The starting design was an 80-residue minibinder made against holo-[acyl-carrier-protein] synthase from Ectothiorhodospiraceae, the enzyme that transfers the phosphopantetheine group of coenzyme A onto acyl carrier protein. Everything said here about structure and binding was computed, and none of it was measured.

Target sequence: MIIGVGTDLVEIGRMERMLARHGERALDRLLHPSERQECPQAPDRAARFLARRFAAKEAAAKALGTGIAGGIRFTDLQVDHDDKGRPLLQLHGEARNRARQLGVSAYHLSISDEQTHALAFVVLTASDPDSH

Starting design: MTFEEQIREAVREAVRRGNTRLSLIFRPSSDDEDGTVSLEEIKEAEQAIKEDPTGAFIDYEEYDGLYTVTVFIDPDKVNQ

Predicted starting complex, target first:
Amino acid sequence: MIIGVGTDLVEIGRMERMLARHGERALDRLLHPSERQECPQAPDRAARFLARRFAAKEAAAKALGTGIAGGIRFTDLQVDHDDKGRPLLQLHGEARNRARQLGVSAYHLSISDEQTHALAFVVLTASDPDSH
Amino acid sequence: MTFEEQIREAVREAVRRGNTRLSLIFRPSSDDEDGTVSLEEIKEAEQAIKEDPTGAFIDYEEYDGLYTVTVFIDPDKVNQ
């Protein structure tokens, strides 16, 4: 059963400008520590990396129905990878609490990017509870 | 109320609610002061807010003739 759906489109140039204005503060505010370890040092690659993460986090927050609000932090919406290197969503803190309240049992994340934009799509599902 | 004062009040409210991001949309300056802002006012507020104890910083973008002003608050400074 689909509990929530979210999508977000992020201009990579916006992330370039944000990094140019704010540097490590932007990374600290927007990335989980494990994602920060993965962030490329080269500015153009860092901007693309951040755009993918920012889109994924915004999409996840939209799927939860809250946006980045109600105690949900960007760092609570981690992009990780499975054993085949595919991106997957990990929820922490208040984001995880909200997902539990909604009965979410699985998170589905897809990220795509091209020269100028990154797009993320999140679907939150529950095990089909018969008779619910 | 000046743009900077509006932003500082919005930041205080966001901190009280435990929010780490807020976004506000403004029209460019015109004869109508309410809901408008100039780029100069945004840049002045960006400078001023860097001193805010909440660790806040402002990012801004112009899209479709409007300014989107986003404030990112240090998660360690909110009530959640």
């Amino acid at each position: 059963m689909i509990i929530g759906v979210g999508t977000d489109l992020v201009e990579i140039g916006r992330m370039e400008r944000m990094l140019a204005r704010h540097g490590e503060r932007a990374l600290d505010r927007l990335l989980h520590p494990s994602e920060r370890q993965e962030c490329p040092q080269a500015p153009d690659r860092a901007a693309r990396f951040l755009a993918r993460r920012f889109a994924a986090k915004e999409a996840a927050a939209k799927a939860l129905g809250t946006g980045i609000a109600g105690g949900i932090r960007f760092t609570d919406l981690q992009v990780d990878h499975d054993d085949k290197g595919r991106p997957l969503l990990q929820l922490h803190g208040e984001a995880r609490n909200r997902a539990r309240q909604l009965g979410v049992s699985a998170y589905h994340l897809s990220i795509s990017d091209e020269q100028t934009h990154a797009l993320a799509f999140v679907v939150l599902t529950a095990s089909d509870p018969d008779s619910h | 109320m000046t743009f900077e004062e509006q932003i500082r009040e919005a930041v205080r409210e966001a901190v009280r609610r435990g929010n780490t991001r807020l976004s506000l949309i403004f029209r460019p300056s015109s004869d109508d002061e309410d809901g408008t802002v100039s780029l100069e006012e945004i840049k002045e507020a960006e400078q001023a807010i860097k001193e805010d104890p909440t660790g806040a910083f402002i990012d801004y973008e112009e899209y479709d003739g409007l300014y989107t002003v986003t404030v990112f608050i240090d998660p360690d400074k909110v009530n959640q």

The starting design was modelled against a strongly basic face of the target, where Arg14, Arg17, Arg21, Arg25 and Arg29 lie on helices. Beside it are a small nonpolar patch, including Ile68 and Phe74, and a loop running from Ile68 to Arg73. Two binder aromatics formed the nonpolar core of the contact: Phe57 packed on the target's His22, Arg25, Ala26 and Arg29, and Phe72 on its Met18, Leu30, Phe54 and Phe74. Two binder acids faced the basic side, with Asp59 salt-bridged to the target's Arg21 and Glu61 to its Arg17 and Arg21. On the binder's first strand, Arg21 paired with the target's Glu58 while packing on Ile68 and Phe74. Nearby, the side chain of the binder's Asn19 hydrogen-bonded to the backbone of the target's Gly70.

Each design below applied one or more mutations to the incumbent, meaning the best design up to that point.

### Design 1: I58L

Provided I58L was present, the binder was predicted to hold the target more tightly, by a clear margin, and the mutation was carried forward. Residue 58 lies on the binder's second strand, and its backbone hydrogen bond to the target's His22 was the same with leucine as with isoleucine. Elsewhere, the side chain of the binder's Thr20 gained a hydrogen bond to the backbone of Ile72, and the backbone of Lys50 gained one to Arg25, while that of Gly55 lost its own to Arg25. Both side chains are nonpolar and of equal size, so the contacts at this position do not explain the gain.

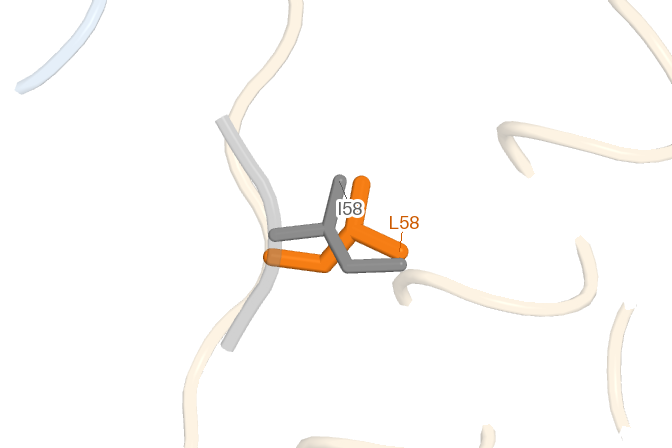
Close-up of I58L, with the old side chain in gray and the new one in orange; no target residue (blue in these views) is close enough to be drawn. Here and below, any dashes link polar atoms that lie close in one sampled model; the text goes by what most predictions agree on, which may be fewer bonds.

### Design 2: T20D + R27I + Y63R

With T20D + R27I + Y63R in place, predicted binding was far weaker than for the incumbent, which was kept. The binder's Thr20, in the loop before the first strand, had hydrogen-bonded through its side chain to the backbone of the target's Ile72. Arg27 and Tyr63, both on strands, had no lasting contact with the target. The model could not place this variant with any confidence, so there were no new contacts to read, and the old ones do not show which mutation did the damage.

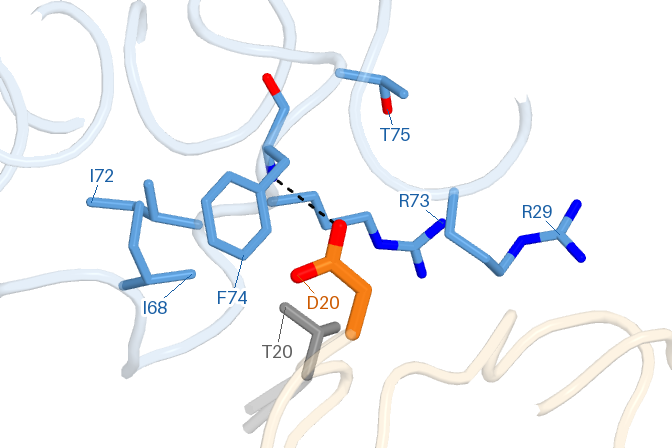
Close-up of T20D, with the target's Arg29, Ile68, Ile72, Arg73, Phe74 and Thr75.

### Design 3: T20D + S23R + A48K

With T20D + S23R + A48K, the incumbent was clearly outperformed as a predicted binder, and all three mutations were carried forward. Asp20 packed on the target's Arg73 and Phe74, and its side chain hydrogen-bonded to the backbone of Phe74 in place of Ile72. Arg23 came just within reach of the target's Glu58, and Lys48 stayed clear of the target. The binder's Asn19 also gained a side-chain hydrogen bond to the backbone of Gly71, although Asp59 lost its contacts with His22. A negative side chain beside Arg73 probably helped, but the three mutations were not separated. The result does show that T20D was not harmful in itself, which shifts suspicion in the previous design towards R27I, Y63R or the combination.

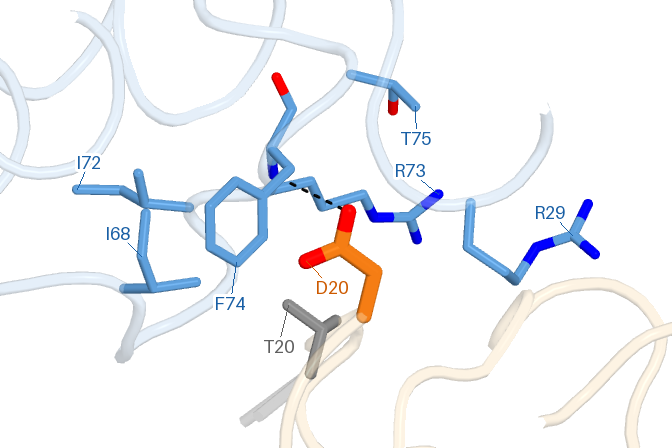
Close-up of T20D, with the target's Arg29, Ile68, Ile72, Arg73, Phe74 and Thr75.

### Design 4: L58E

With L58E in place, the binder was predicted to underperform the incumbent by a wide margin, and the mutation was dropped. Leu58 had met the target only through its backbone, hydrogen-bonded to His22. With glutamate there, the model no longer gave a dependable placement. As this was a single change, the loss belongs to it. The position probably needs a nonpolar side chain, since isoleucine and leucine were both accommodated and a charged one was not.

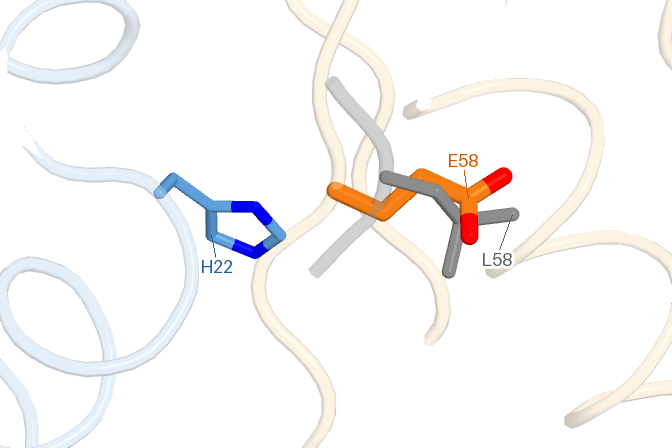
Close-up of L58E, laid onto the earlier design's pose, with the target's His22.

### Design 5: V15A + D31K + L66Y

Provided V15A + D31K + L66Y were present, the binder's predicted hold on the target was about unchanged, and the incumbent stayed. Residue 15 is on the first helix, 31 in a loop and 66 on the third strand. None had a lasting contact with the target before or after. The one difference was a backbone hydrogen bond from the binder's Tyr60 to the target's Arg21. The near-neutral result fits positions away from the interface.

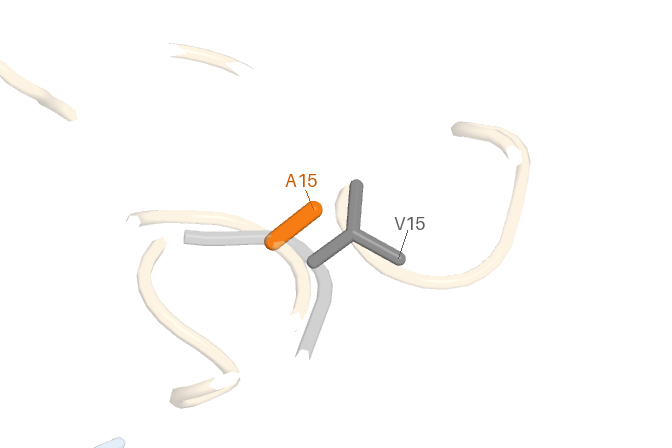
Close-up of V15A; no target residue is close enough to be drawn.

### Design 6: R17K + R21V + E46S

With R17K + R21V + E46S in place, predicted binding was clearly stronger than for the incumbent, and all three were carried forward. The binder's Arg21 had both salt-bridged to the target's Glu58 and packed on Ile68 and Phe74. Val21 gave up the salt bridge and kept the packing. Lys17 touched Gly70 and Gly71 as lightly as arginine had, and Ser46 kept only a slight contact with His22, where Glu46 had packed. Meanwhile the binder's Asp59 regained its packing and hydrogen bond with His22, but lost a salt bridge with Arg14. Valine is nonpolar, like the target's Ile68 and Phe74, which may have contributed, though the three changes came together.

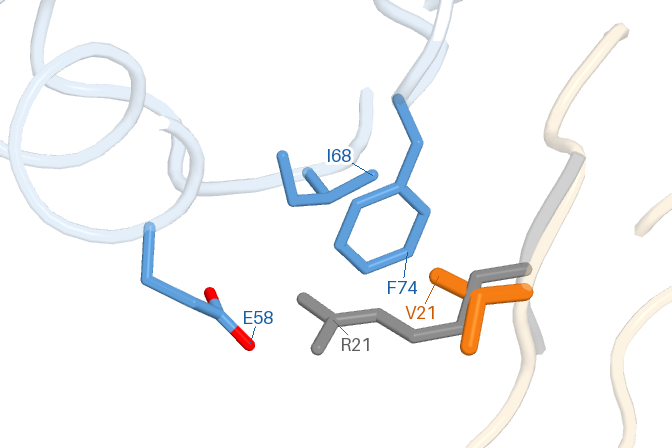
Close-up of R21V, with the target's Glu58, Ile68 and Phe74.

### Design 7: P28K + D32S + I73M

With P28K + D32S + I73M, the incumbent was clearly outperformed as a predicted binder, and these mutations too were carried forward. Lys28 and Ser32, both in loops, had no lasting contact with the target, as was true of the residues they replaced. Met73 grazed the target's Arg29 just as isoleucine had. The only new feature was the binder's Lys77 lying near Arg29, two like charges that would not be expected to help. The contacts therefore leave the improvement unexplained.

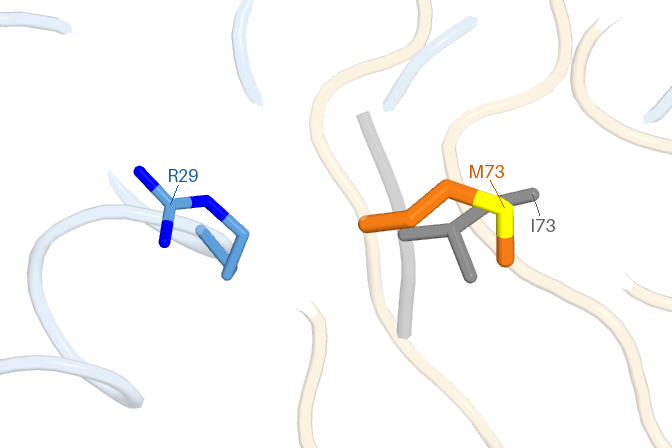
Close-up of I73M, with the target's Arg29.

### Design 8: V21D + E61Q + K77S

With V21D + E61Q + K77S in place, the binder was predicted to fall far short of the incumbent, which was kept. Val21 had packed on the target's Ile68 and Phe74. Glu61, on the second strand, had packed on Arg14 and salt-bridged to Arg17 and Arg21, despite lying near the acidic Glu11. Lys77 had sat close to Arg29. No trustworthy placement emerged for the variant. Charge offers a likely reason: an acid was set against a nonpolar patch, while another acid was neutralized among arginines. The design does not divide the blame.

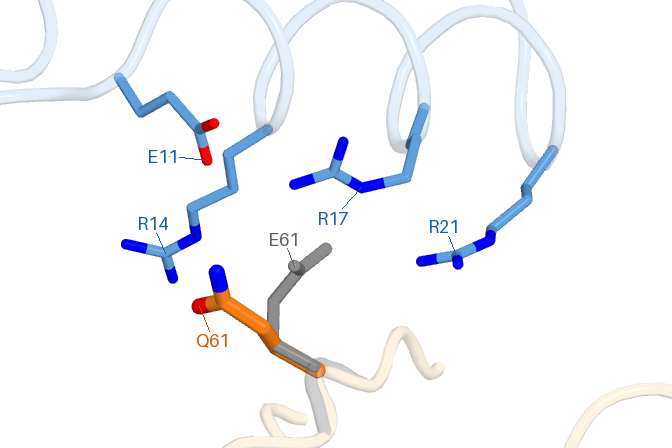
Close-up of E61Q, laid onto the earlier design's pose, with the target's Glu11, Arg14, Arg17 and Arg21.

### Design 9: T36R + A45T + T70S

Provided T36R + A45T + T70S were present, the binder was predicted to hold the target more tightly, again by a clear margin, and all three were carried forward. Arg36 and Thr45 made no steady contact with the target, and neither had their predecessors. Ser70, on the third strand, kept the same faint touch on the target's Arg14 that threonine had. A backbone hydrogen bond to Arg25 passed from the binder's Gly55 to its Lys50. Nothing in these contacts accounts for the gain.

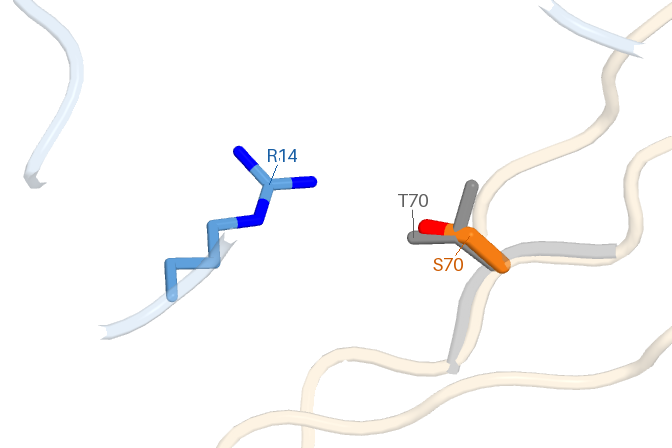
Close-up of T70S, with the target's Arg14.

### Design 10: N79P

With N79P in place, predicted binding was about the same as for the incumbent, and the mutation was not adopted. Residue 79 is next to the binder's C-terminus, in a loop. Neither asparagine nor proline had a steady contact with the target there, and the rest of the interface did not change. A position so clear of the target would be expected to tolerate the change.

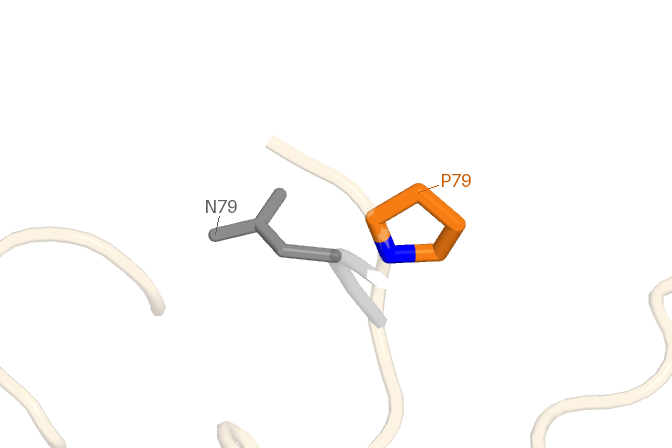
Close-up of N79P; no target residue is close enough to be drawn.

### Design 11: E13K + E41D + K43E

With E13K + E41D + K43E, the incumbent remained the better predicted binder by a clear margin. Residues 13 and 41, on the first and second helices, had no steady contact with the target before or after. Residue 43, also on the second helix, went from no contact to a salt bridge with the target's Arg21. The binder's Asp59 then exchanged its own salt bridge with Arg21 for one with Arg14, and lost its packing and hydrogen bond with His22. Glu61 added a salt bridge with Arg14. The new acid may have competed with Asp59 for Arg21, so that one attractive contact cost others.

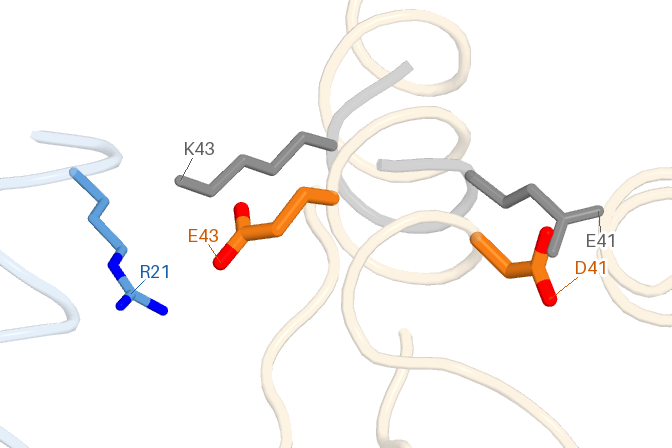
Close-up of K43E and E41D, with the target's Arg21.

### Design 12: R27I + S30A + K43E

With R27I + S30A + K43E in place, the binder was predicted to underperform the incumbent clearly, and the incumbent stayed. Ile27 and Ala30 made no steady contact with the target, like the residues before them. Glu43 again paired with the target's Arg21, and again Asp59 moved to Arg14 and lost His22. K43E was the one mutation shared with the previous design, and the same rearrangement came with it. That makes it the likelier cause, although it was never tested alone.

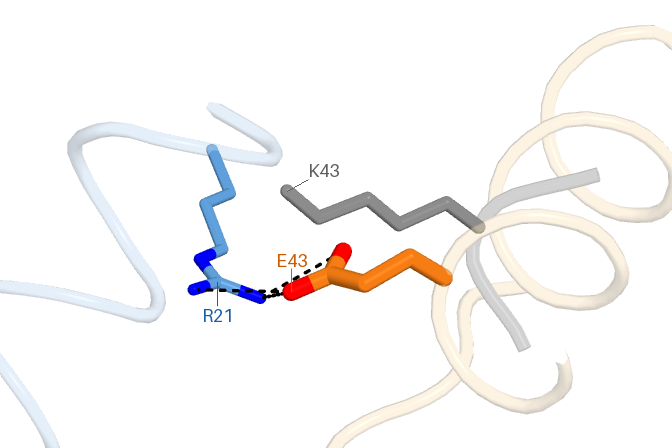
Close-up of K43E, with the target's Arg21.

### Design 13: D34E + E41D + V78I

Provided D34E + E41D + V78I were present, the binder's predicted hold was about the same, and the incumbent was kept. All three positions lacked steady contact with the target, before and after. Each change also preserved the character of the side chain, acid for acid and nonpolar for nonpolar, which fits the small effect. E41D now looked harmless in this setting, which strengthens the suspicion about K43E.

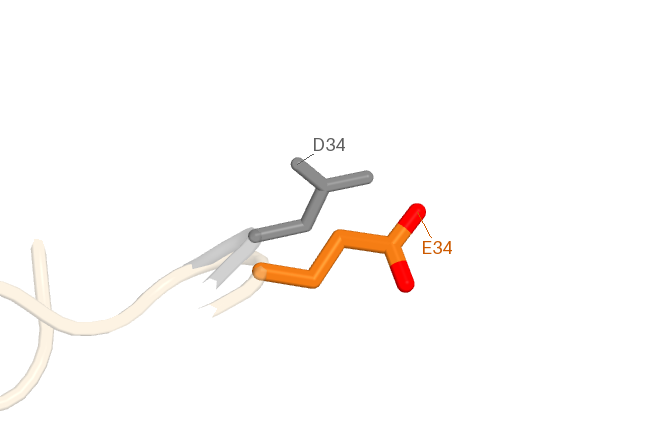
Close-up of D34E; no target residue is close enough to be drawn.

### Design 14: G18P + D52S + D74V

With G18P + D52S + D74V in place, predicted binding was far weaker than for the incumbent, which stayed. All three are loop positions. The backbone of the binder's Gly18 had hydrogen-bonded to the target's Arg73. Asp52 had lightly touched Arg25, and Asp74 had done the same with Arg29 and Arg73. The variant could not be placed reliably. Losing two negative charges beside arginines may have contributed, but the effect of proline at 18 cannot be separated from it.

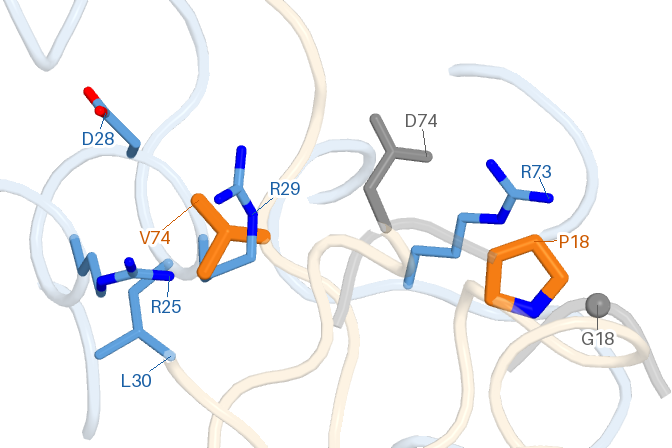
Close-up of D74V and G18P, laid onto the earlier design's pose, with the target's Arg25, Asp28, Arg29, Leu30 and Arg73.

### Design 15: E13K + V37A + T68E

With E13K + V37A + T68E, the incumbent was matched as a predicted binder, and it was retained. None of the three positions, on the first helix, in a loop and on the third strand, had a steady contact with the target in either version. Even the charge reversal at 13 made little difference in this company, as might be expected away from the interface.

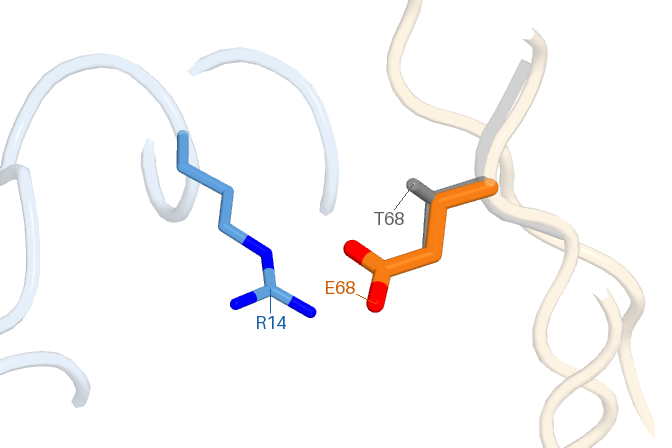
Close-up of T68E, with the target's Arg14.

### Design 16: D20S + V21M + L22A

With D20S + V21M + L22A in place, the binder was predicted to underperform the incumbent by a wide margin, and the mutations were dropped. Ser20 still packed on the target's Arg73 and hydrogen-bonded to the backbone of Phe74, but lost the packing on Phe74 and the hydrogen bond to the backbone of Thr75. Met21 kept valine's packing on Ile68 and Phe74. Residue 22 had no steady contact either way. Farther off, the binder's Asp59 exchanged Arg21 for Arg14 and lost His22. Serine is smaller than aspartate and uncharged, which may explain the thinner contact at 20, but no single mutation can be held responsible.

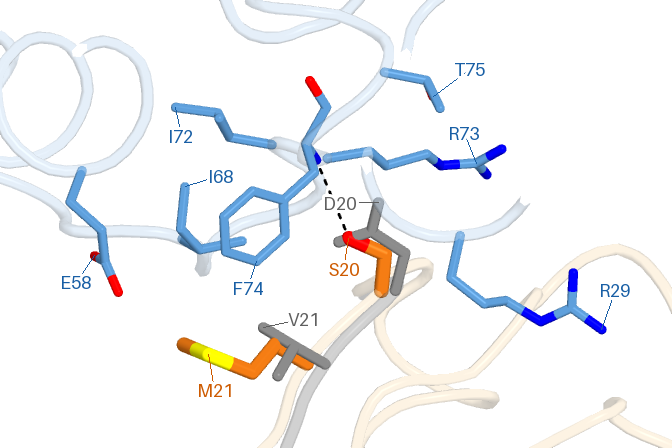
Close-up of D20S and V21M, with the target's Arg29, Glu58, Ile68, Ile72, Arg73, Phe74 and Thr75.

### Design 17: D20T + T54E + D59F

Provided D20T + T54E + D59F were present, the binder's hold on the target was predicted to loosen greatly, and the incumbent stayed. Asp20 had packed on the target's Arg73 and Phe74 and hydrogen-bonded to the backbone of Phe74 and Thr75. Asp59 had salt-bridged to Arg21 and both packed on and hydrogen-bonded to His22. Thr54 had only brushed Arg29. The model offered no reliable arrangement for the variant. Removing two acids from a basic surface is a plausible cause, with their separate shares unknown.

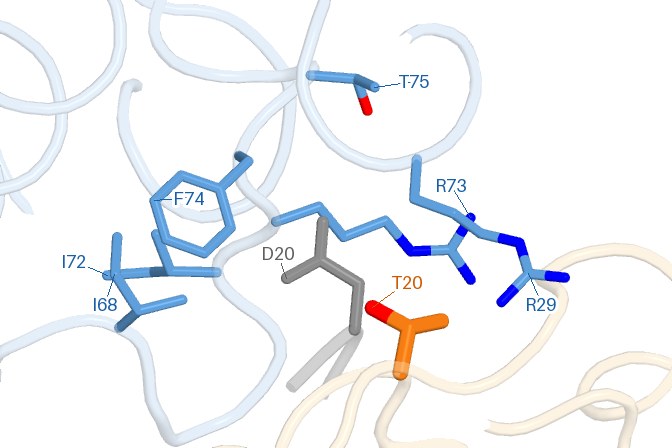
Close-up of D20T, with the target's Arg29, Ile68, Ile72, Arg73, Phe74 and Thr75.

### Design 18: F57D + F72Q + D76W

With F57D + F72Q + D76W in place, predicted binding was far weaker than for the incumbent, which was kept. Phe57 had packed on the target's Met18, His22, Arg25, Ala26 and Arg29, and Phe72 on Met18, Arg29, Leu30, Phe54 and Phe74. Asp76 had salt-bridged to Arg73. The binder could no longer be placed with confidence. Polar side chains cannot replace the broad nonpolar surface of two phenylalanines, which probably mattered here, though the lost salt bridge may have added to it.

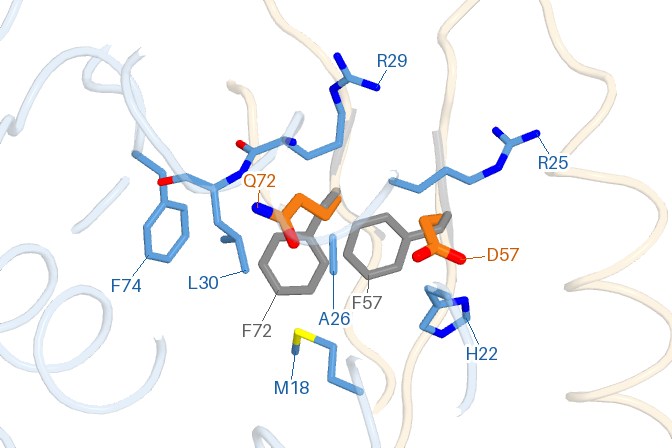
Close-up of F72Q and F57D, laid onto the earlier design's pose, with the target's Met18, His22, Arg25, Ala26, Arg29, Leu30 and Phe74.

### The final design

The best design overall was the one reached with T36R + A45T + T70S, which also carried I58L, T20D + S23R + A48K, R17K + R21V + E46S and P28K + D32S + I73M. It was predicted to bind far better than the starting design, with a confidently modelled interface. In it, the binder's Arg23 salt-bridged to the target's Glu58, the residue that Arg21 had paired with at the start.

Final design: MTFEEQIREAVREAVRKGNDVLRLIFRKSSDSEDGRVSLEEIKETSQKIKEDPTGAFLDYEEYDGLYTVSVFMDPDKVNQ

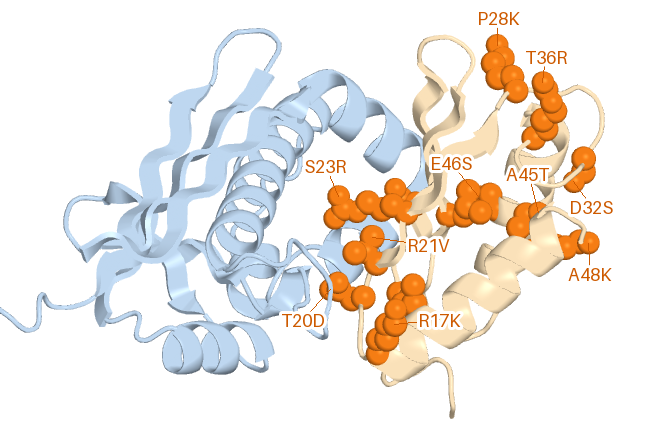
The whole final complex, with the target in pale blue, the binder in pale orange, and the side chains that differ from the start shown as orange spheres.

### What this target wants from a binder

The predictions favored a binder with a nonpolar center and acids around it. Phe57 and Phe72 supplied the center, and replacing both with polar residues, alongside D76W, was predicted to be very costly. Position 21 faced the target's Ile68 and Phe74. Valine served well there and aspartate appeared in a failed design, while methionine kept the packing but was never tested apart from its companions. Position 58 called for a nonpolar side chain, and this is the firmest lesson, because I58L and L58E were each tested alone.

Around that center, the target's arginines favored acids at 20, 59, 61 and 76. Every design that removed one of these from the incumbent was predicted to do far worse, though always with other changes present. Arg23 suited the target's Glu58, and Asn19 and Gly18 held the loop near Arg73.

More acid was not always better. K43E gained a salt bridge with Arg21, yet both designs containing it were predicted to be worse, as Asp59 lost its place. The predictions therefore advise against adding an acid that competes for an arginine already in use, against placing charge on the nonpolar patch, and against proline at 18, the last with less certainty. Positions away from the interface, such as 13, 34, 41 and 79, tolerated change, but some gains arose from mutations whose contacts did not explain them.